User: What surface does this nanobody cover on its target, a Toprim domain-containing protein from a Candidatus Bathyarchaeota archaeon?

Target: MNSSIRRKLEEIEKTIRKLISQSESGVPIIVEGRRDEVALRRLKIQGEIICLKARGDSFHDFTWNLTGDREVAVLTDFDREGTYLAARLVDELTHMKVKADITAWKRLKALCRPDVRAVEELAEYVERLRRESASD

Starting nanobody: EVQLVESGGRLVRTGGSLRLSCAASGRTSSIAVMGWFRQAPGKEREVVAAIFLSDDSTWHADFVKGRFTISRDNAKNTVYLQMNSLKPEDTAVYYCAAVLKRVRSSGQSYWGQGTQVTVSS

Folding the sequences together gives this model.
């Protein structure tokens, strides 16, 4: 197995375990859509996941509904649009005194781009790296 | 269930002042945050100010900072918006809104019917 691939997989798995723990502690995770949620469930994330693009809410109505939480984790896609949405969420939620945690998003983006552009692709990518790391 | 009733909207002159009230009833102990939105014709609804009921911390949108102040009366579950130095661009329907404490996986919010504020030049 390529030692670079093994090290990358280890860092991805570490980041996912931290996100699982954060989700178990009651911090909801914001994603763009339902296919992103499905991918995170495949990665064993079991806490609340809230889809930004669900059911017609304006962006301001969406962020208002999050003020009932004092912290959320943001996991938008890793492309230009997802980066813009993450920045918008951080800005609006911070103004409304809600902590918007992008730590996992930053780390996964750095580790998985350009091969992964959307969160929905993350589970299959991790499974592929696992197979590649086991082939030797 | 939570009901929100706004009052106090009216016509005022540029530079004038106005106080809006929002009375909450029903399951008010479940409310985590109350606030004010506004909507001018043909525009998206925008958040104006909010107050967190746990510690009375507040925030205000930049376009109203220094002019509007959110406050509340704990005894009556009533939230106020003091509006000073009013401008014609403040003309809108003002909505009271509340967000419930998270009881399950998703938050819930409630909205009043709105009160009209008109600022004449």
């Amino acid at each position: 197995m390529n030692s670079s691939i093994r090290r990358k997989l280890e860092e991805i798995e570490k980041t996912i375990r931290k996100l699982i723990s954060q989700s178990e502690s009651g911090v909801p995770i914001i994603v763009e859509g339902r296919r992103d949620e499905v991918a995170l469930r495949r990665l064993k994330i079991q806490g609340e996941i809230i889809c930004l693009k669900a059911r017609g809410d304006s962006f301001h109505d969406f962020t208002w509904n999050l003020t009932g939480d004092r912290e959320v984790a943001v996991l938008t896609d890793f492309d230009r649009e997802g980066t813009y949405l993450a920045a918008r969420l951080v800005d609006e939620l911070t103004h409304m005194k809600v902590k918007a945690d992008i730590t996992a998003w930053k780390r996964l983006k750095a580790l998985c781009r350009p091969d992964v552009r959307a969160v929905e692709e993350l589970a299959e990518y991790v499974e592929r790296l696992r197979r590649e790391s086991a082939s030797d | 269930e939570v009901q929100l009733v706004e009052s106090g909207g009216r016509l005022v002159r540029t530079g004038g002042s106005l106080r809006l009230s929002c009375a909450a009833s029903g399951r008010t102990s479940s409310i985590a945050v109350m606030g004010w939105f506004r909507q001018a014709p043909g525009k998206e609804r925008e958040v104006v100010a909010a107050i967190f009921l746990s510690d009375d911390s507040t925030w205000h949108a930049d376009f109203v900072k220094g002019r509007f102040t959110i406050s509340r009366d704990n005894a009556k579950n009533t939230v106020y918006l003091q509006m000073n130095s009013l401008k014609p661009e403040d003309t809108a329907v003002y909505y009271c809104a509340a967000v419930l404490k998270r009881v399950r996986s998703s938050g819930q919010s409630y909205w009043g019917q709105g009160t009209q504020v008109t600022v004449s030049s």

Reply: It covers a helical face bearing target Asp61, Trp64, Asn65 and Thr67, along with target Glu48, Asp69, Arg70 and the stretch from His95 to Lys97. All structures and binding outcomes here are computed predictions, not measurements. Numbering runs sequentially along each chain, without an antibody scheme.

User: The first trial is S105V+S109T. Binder Ser105 rests against target Glu48, and binder Ser109 hydrogen-bonds to target Asn65. Will the target be bound less tightly?

Reply: Yes, less tightly, by prediction, so the starting design remains the parent. The variant cannot be placed reliably, leaving no contacts to explain the loss.

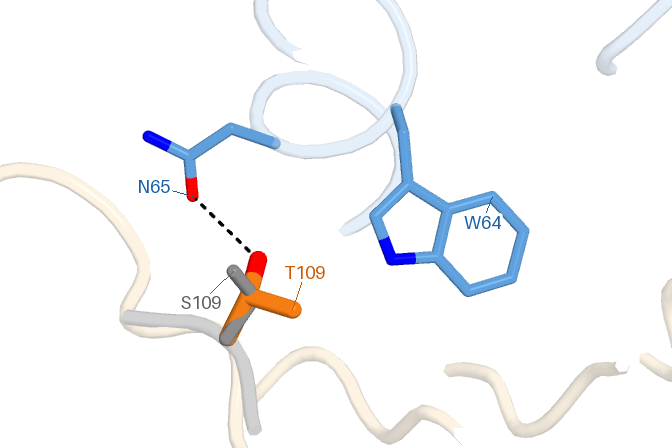
S109T is shown near target Trp64 and Asn65, with the old side chain gray, the new one orange and target residues blue. The close-ups each come from a single predicted structure, whose polar contacts are dashed; the text goes by what most predictions agree on, which may be fewer bonds.

User: Binder Phe52 lies against target Arg70, Met96 and Lys97. Is F52Y likely to reinforce the interaction?

Reply: Yes, the prediction has it reinforced, and this becomes the parent. Binder Tyr52 contacts target Thr67 and Arg70 and hydrogen-bonds to the backbone of target Met96. The added hydroxyl probably anchors the ring while preserving aromatic packing.

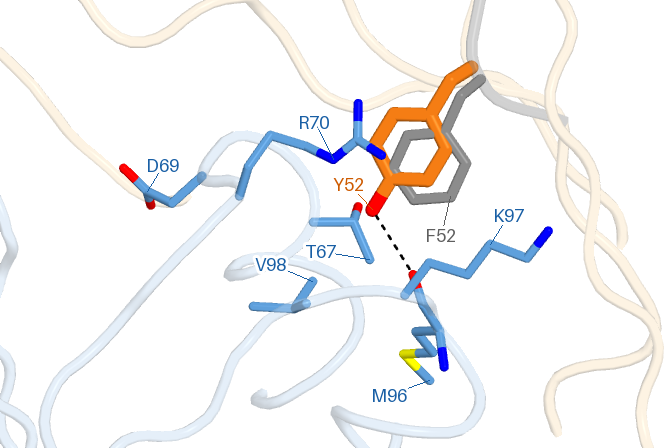
F52Y is shown among target Thr67, Arg70, Met96 and Lys97.

User: Binder Gly35 only grazes target Trp64. Is G35V an upgrade over the parent?

Reply: No, it's a large predicted downgrade, and is dropped. No dependable binding arrangement emerges. There may be no room for a branched side chain beside target Trp64.

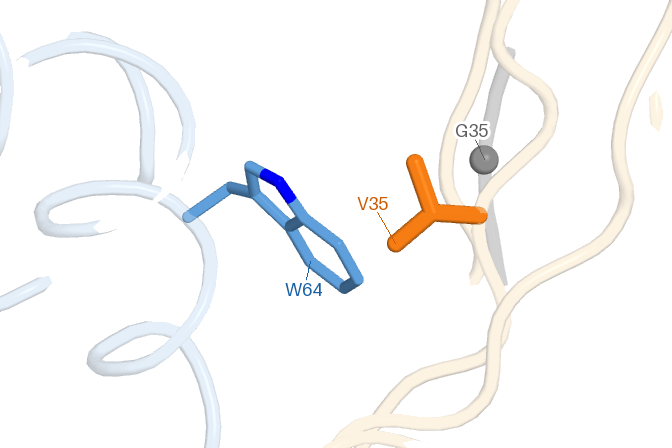
G35V is shown beside target Trp64.

User: Binder Val33 contacts target Trp64 and Thr67, binder Val99 contacts target Trp64 and Asn65, and binder Ser109 bonds to that asparagine. Will binding be looser after V33Y+V99L+S109E?

Reply: Yes, it is expected to be much looser, so the parent stays. The complex is too uncertain to read. Larger side chains could crowd target Trp64, but no edit can be singled out.

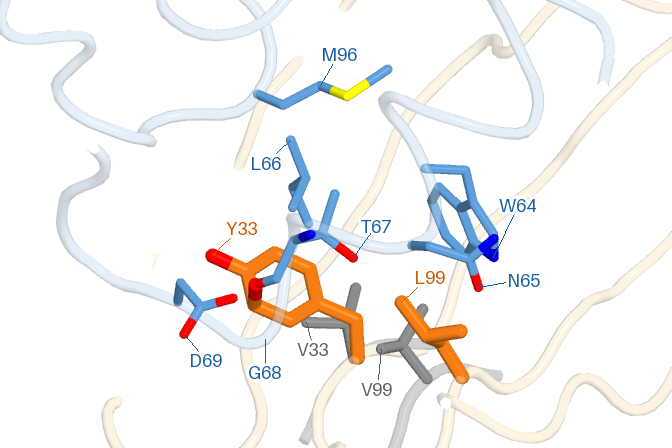
V33Y and V99L are shown near target Trp64, Asn65 and Thr67.

User: Binder Ala98 brushes target Trp64, while binder Ser109 has its bond to target Asn65. Is A98F+S109F likely to strengthen the interaction?

Reply: No, it is predicted to stay about as it is, and the parent is kept. Binder Phe98 remains marginal, while binder Phe109 gives up the hydrogen bond to lie against target Asp61 and Trp64. That tryptophan gains binder Val47 but loses binder Trp111, and binder Trp59 leaves target His95. Gains and losses may cancel.

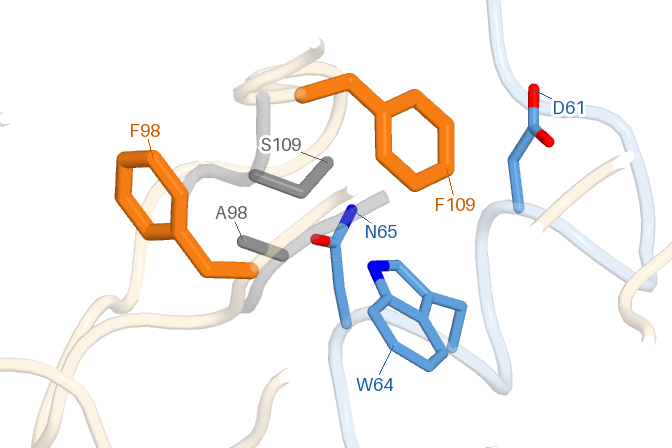
A98F+S109F is shown with target Asp61, Trp64 and Asn65.

User: Binder Gly107 hardly reaches target Asn65. Is G107S an upgrade for binding?

Reply: No, it's a sideways move in the prediction, and the parent stands. The serine hydrogen-bonds to the backbone of target Asn65, perhaps only repaying the cost of displacing water.

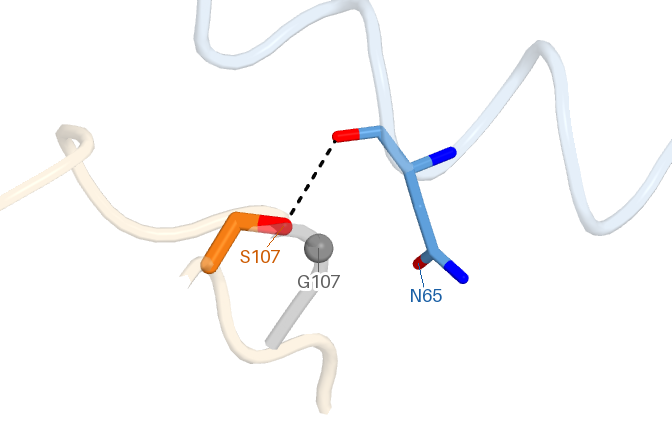
G107S is shown beside target Asn65.

User: A98W replaces binder Ala98, at the fringe of target Trp64. Will the target be held less tightly?

Reply: Yes, less tightly, as modelled, so the edit is discarded. Despite its size, binder Trp98 still scarcely meets target Trp64, and binder Tyr52 gains contact with target Lys97. These contacts don't explain the decline.

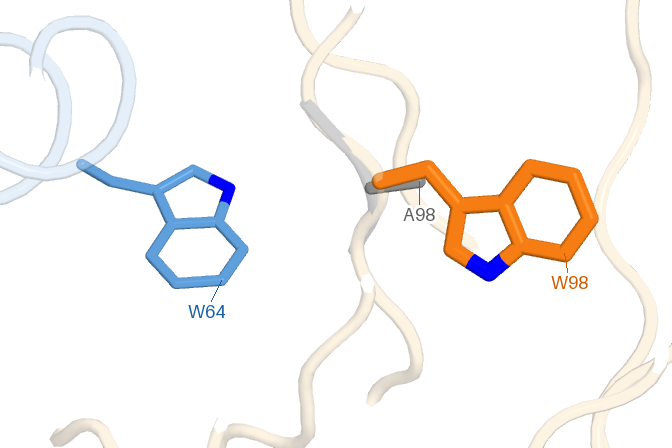
A98W is shown with target Trp64.

User: Binder Leu100 skims target Gly68, and binder Ser109 bonds to target Asn65. Is L100R+S109K likely to reinforce the interaction?

Reply: No, it is predicted to be badly undermined, and the parent stays. Binder Arg100 remains peripheral, and binder Lys109 touches target Asn65 without the hydrogen bond. Despite some new packing elsewhere, binder Arg45 loses its salt bridge to target Asp61, binder Thr58 its backbone bond to target Lys97, and binder Trp111 its contact with target Trp64. The long cationic side chains may shift how the nanobody sits.

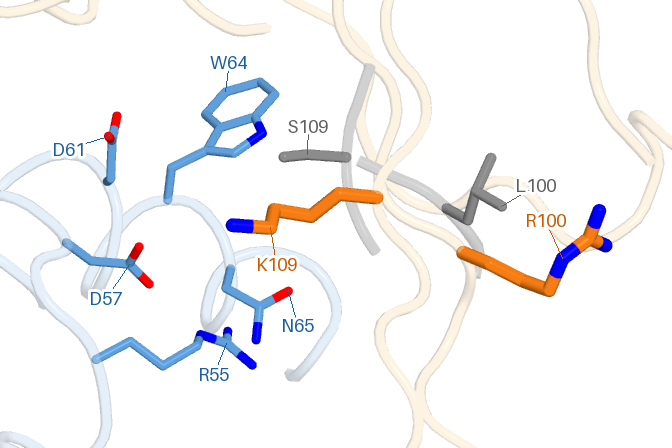
L100R+S109K is shown with target Asp61, Trp64 and Asn65.

User: Binder Ser54 has only glancing contact with target Arg70, as does binder Ala98 with target Trp64, and binder Ser106 with target Glu48 and Ile50. Is S54D+A98M+S106G an upgrade?

Reply: Yes, it's a predicted upgrade, and all three edits enter the parent. Binder Asp54 forms a salt bridge with target Arg70, binder Gly106 makes a backbone hydrogen bond to target Glu48, and binder Met98 stays marginal. Charge pairing and a more pliable loop may both help, though their shares cannot be separated.

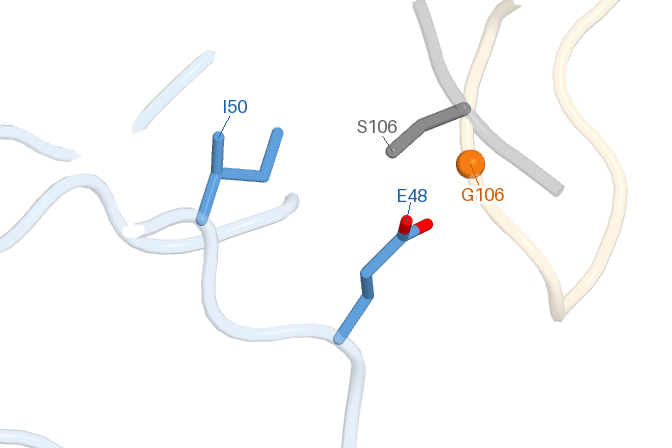
S106G is shown near target Glu48 and Ile50.

User: Binder Leu100 grazes target Gly68, and binder Gly107 now has no lasting target contact. Will binding be less tight after L100V+G107S?

Reply: No, it is computed to be tighter, making this the parent. Binder Val100 has no consistent partner, but binder Ser107 makes a backbone hydrogen bond to target Asn65. Binder Lys101 gains salt bridges to target Glu48 and Asp69, and binder Trp111 reaches target Asp61. G107S alone is neutral on an earlier parent, so the gain may reflect the CDR3 loop resettling under several edits.

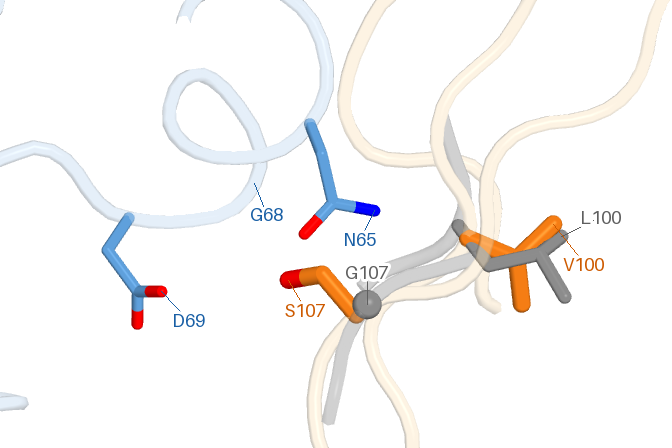
L100V+G107S is shown with target Asn65, Gly68 and Asp69.

User: Binder Met98 and Gln108 lightly touch target Trp64 and Asn65, respectively. Is M98H+Q108S likely to reinforce the interaction?

Reply: No, the prediction has it undermined, and neither edit is kept. Both new residues remain peripheral, but binder Lys101 loses its salt bridges and binder Ser107 its backbone bond. One or both edited positions may support the loop's shape.

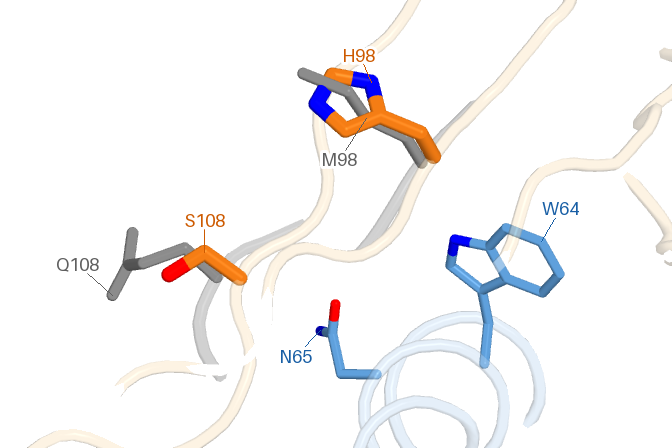
M98H+Q108S is shown near target Trp64 and Asn65.

User: Binder Val33 sits against target Trp64 and Thr67. Is V33A an upgrade over the parent?

Reply: No, it's a modelled downgrade, so the parent stands. Alanine hardly reaches either residue. Binder Ser107 gains packing against target Asn65, but binder Val47 and Val99 lose target Trp64 and Gly68, respectively. The smaller side chain probably leaves a gap.

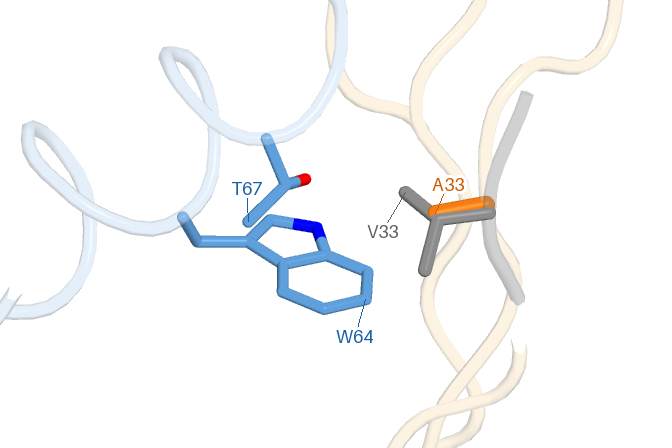
V33A is shown beside target Trp64 and Thr67.

User: Binder Trp59 rests on target His95 and Met96. Will the target be bound less tightly after W59T?

Reply: Yes, less tightly, by prediction, so tryptophan stays. Binder Thr59 contacts target Met96 and Lys97, while binder Val99 loses target Gly68. Threonine probably cannot replace the broad ring surface.

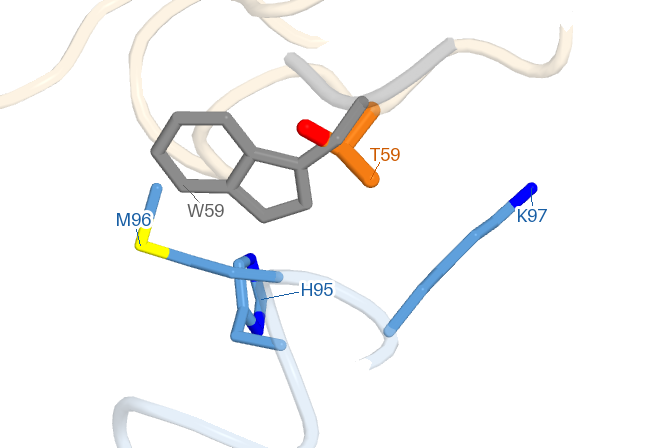
W59T is shown with target His95, Met96 and Lys97.

User: Y52F+D54S+S107G restores starting residues. Binder Tyr52 contacts target Thr67 and Arg70 and bonds to target Met96, binder Asp54 pairs with target Arg70, and binder Ser107 bonds to target Asn65. Is the interaction likely to be reinforced?

Reply: No, it is expected to be severely undermined, and the parent is retained. Those hydrogen bonds and the salt bridge vanish, leaving binder Phe52 against target Met96 and Lys97. Binder Asp55 switches from target Arg70 to Lys97, which bonds to binder Ser57 instead of Thr58. This suggests that the parent's polar contacts jointly position the loops.

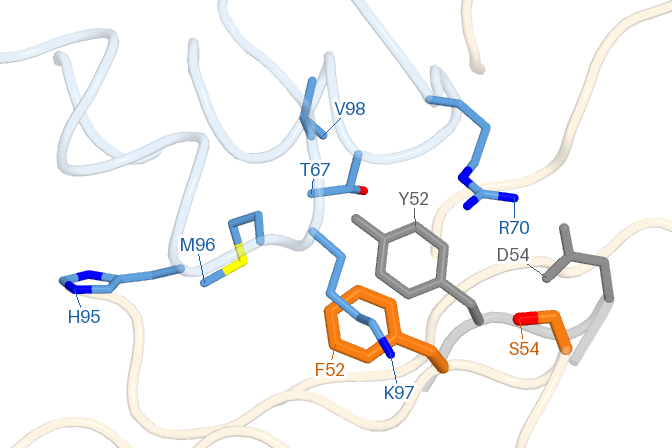
Y52F and D54S are shown among target Thr67, Arg70, Met96 and Lys97.

User: V33T replaces binder Val33, which contacts target Trp64 and Thr67. Is it an upgrade?

Reply: Yes, it's a predicted upgrade, and is carried forward. Binder Thr33 keeps both contacts and adds a hydrogen bond to the backbone of target Thr67. Threonine probably suits the site by adding a hydroxyl at valine's size, unlike small alanine or bulky tyrosine.

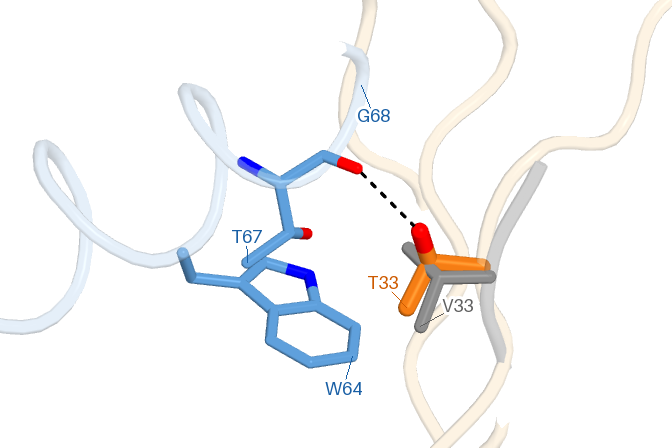
V33T is shown near target Trp64, Thr67 and Gly68.

User: Which design is best overall?

Reply: The one carrying V33T+F52Y+S54D+A98M+L100V+S106G+G107S is predicted to bind far better than the start, with a confidently modelled interface.

Its sequence is: EVQLVESGGRLVRTGGSLRLSCAASGRTSSIATMGWFRQAPGKEREVVAAIYLDDDSTWHADFVKGRFTISRDNAKNTVYLQMNSLKPEDTAVYYCAMVVKRVRSGSQSYWGQGTQVTVSS

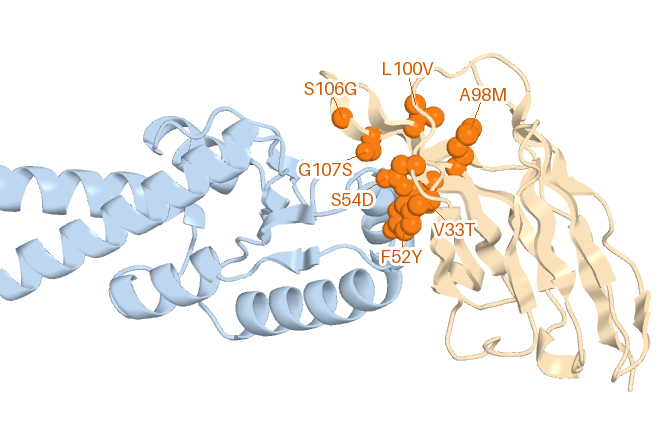
The whole complex is shown with the target pale blue, the binder pale orange and side chains that differ from the start as orange spheres.

User: What does this target want from a binder?

Reply: The predictions favor a snug, largely nonpolar cradle for target Trp64, formed by binder Thr33, Phe37, Ala50, Trp59, Ala97, Val99 and Trp111. They also favor hydroxyls that reach target backbone without sacrificing packing, as on binder Thr33 and Tyr52.

Around that core, they favor complementary charges: binder Asp54 and Asp55 for target Arg70, binder Lys101 for target Glu48 and Asp69, and binder Arg45 for target Asp61. Small, polar binder Ser107 and Ser109 supply hydrogen bonds to target Asn65.

On the binder, they argue against valine at 35, tryptophan at 98, and shrinking 33 or 59. Enlarging 33, 99 and 109 together, or making 100 and 109 both cationic, also fares badly, though that evidence applies only to the combinations. Even CDR3 positions that hardly meet the target call for care, since editing them can cost their neighbors' predicted contacts.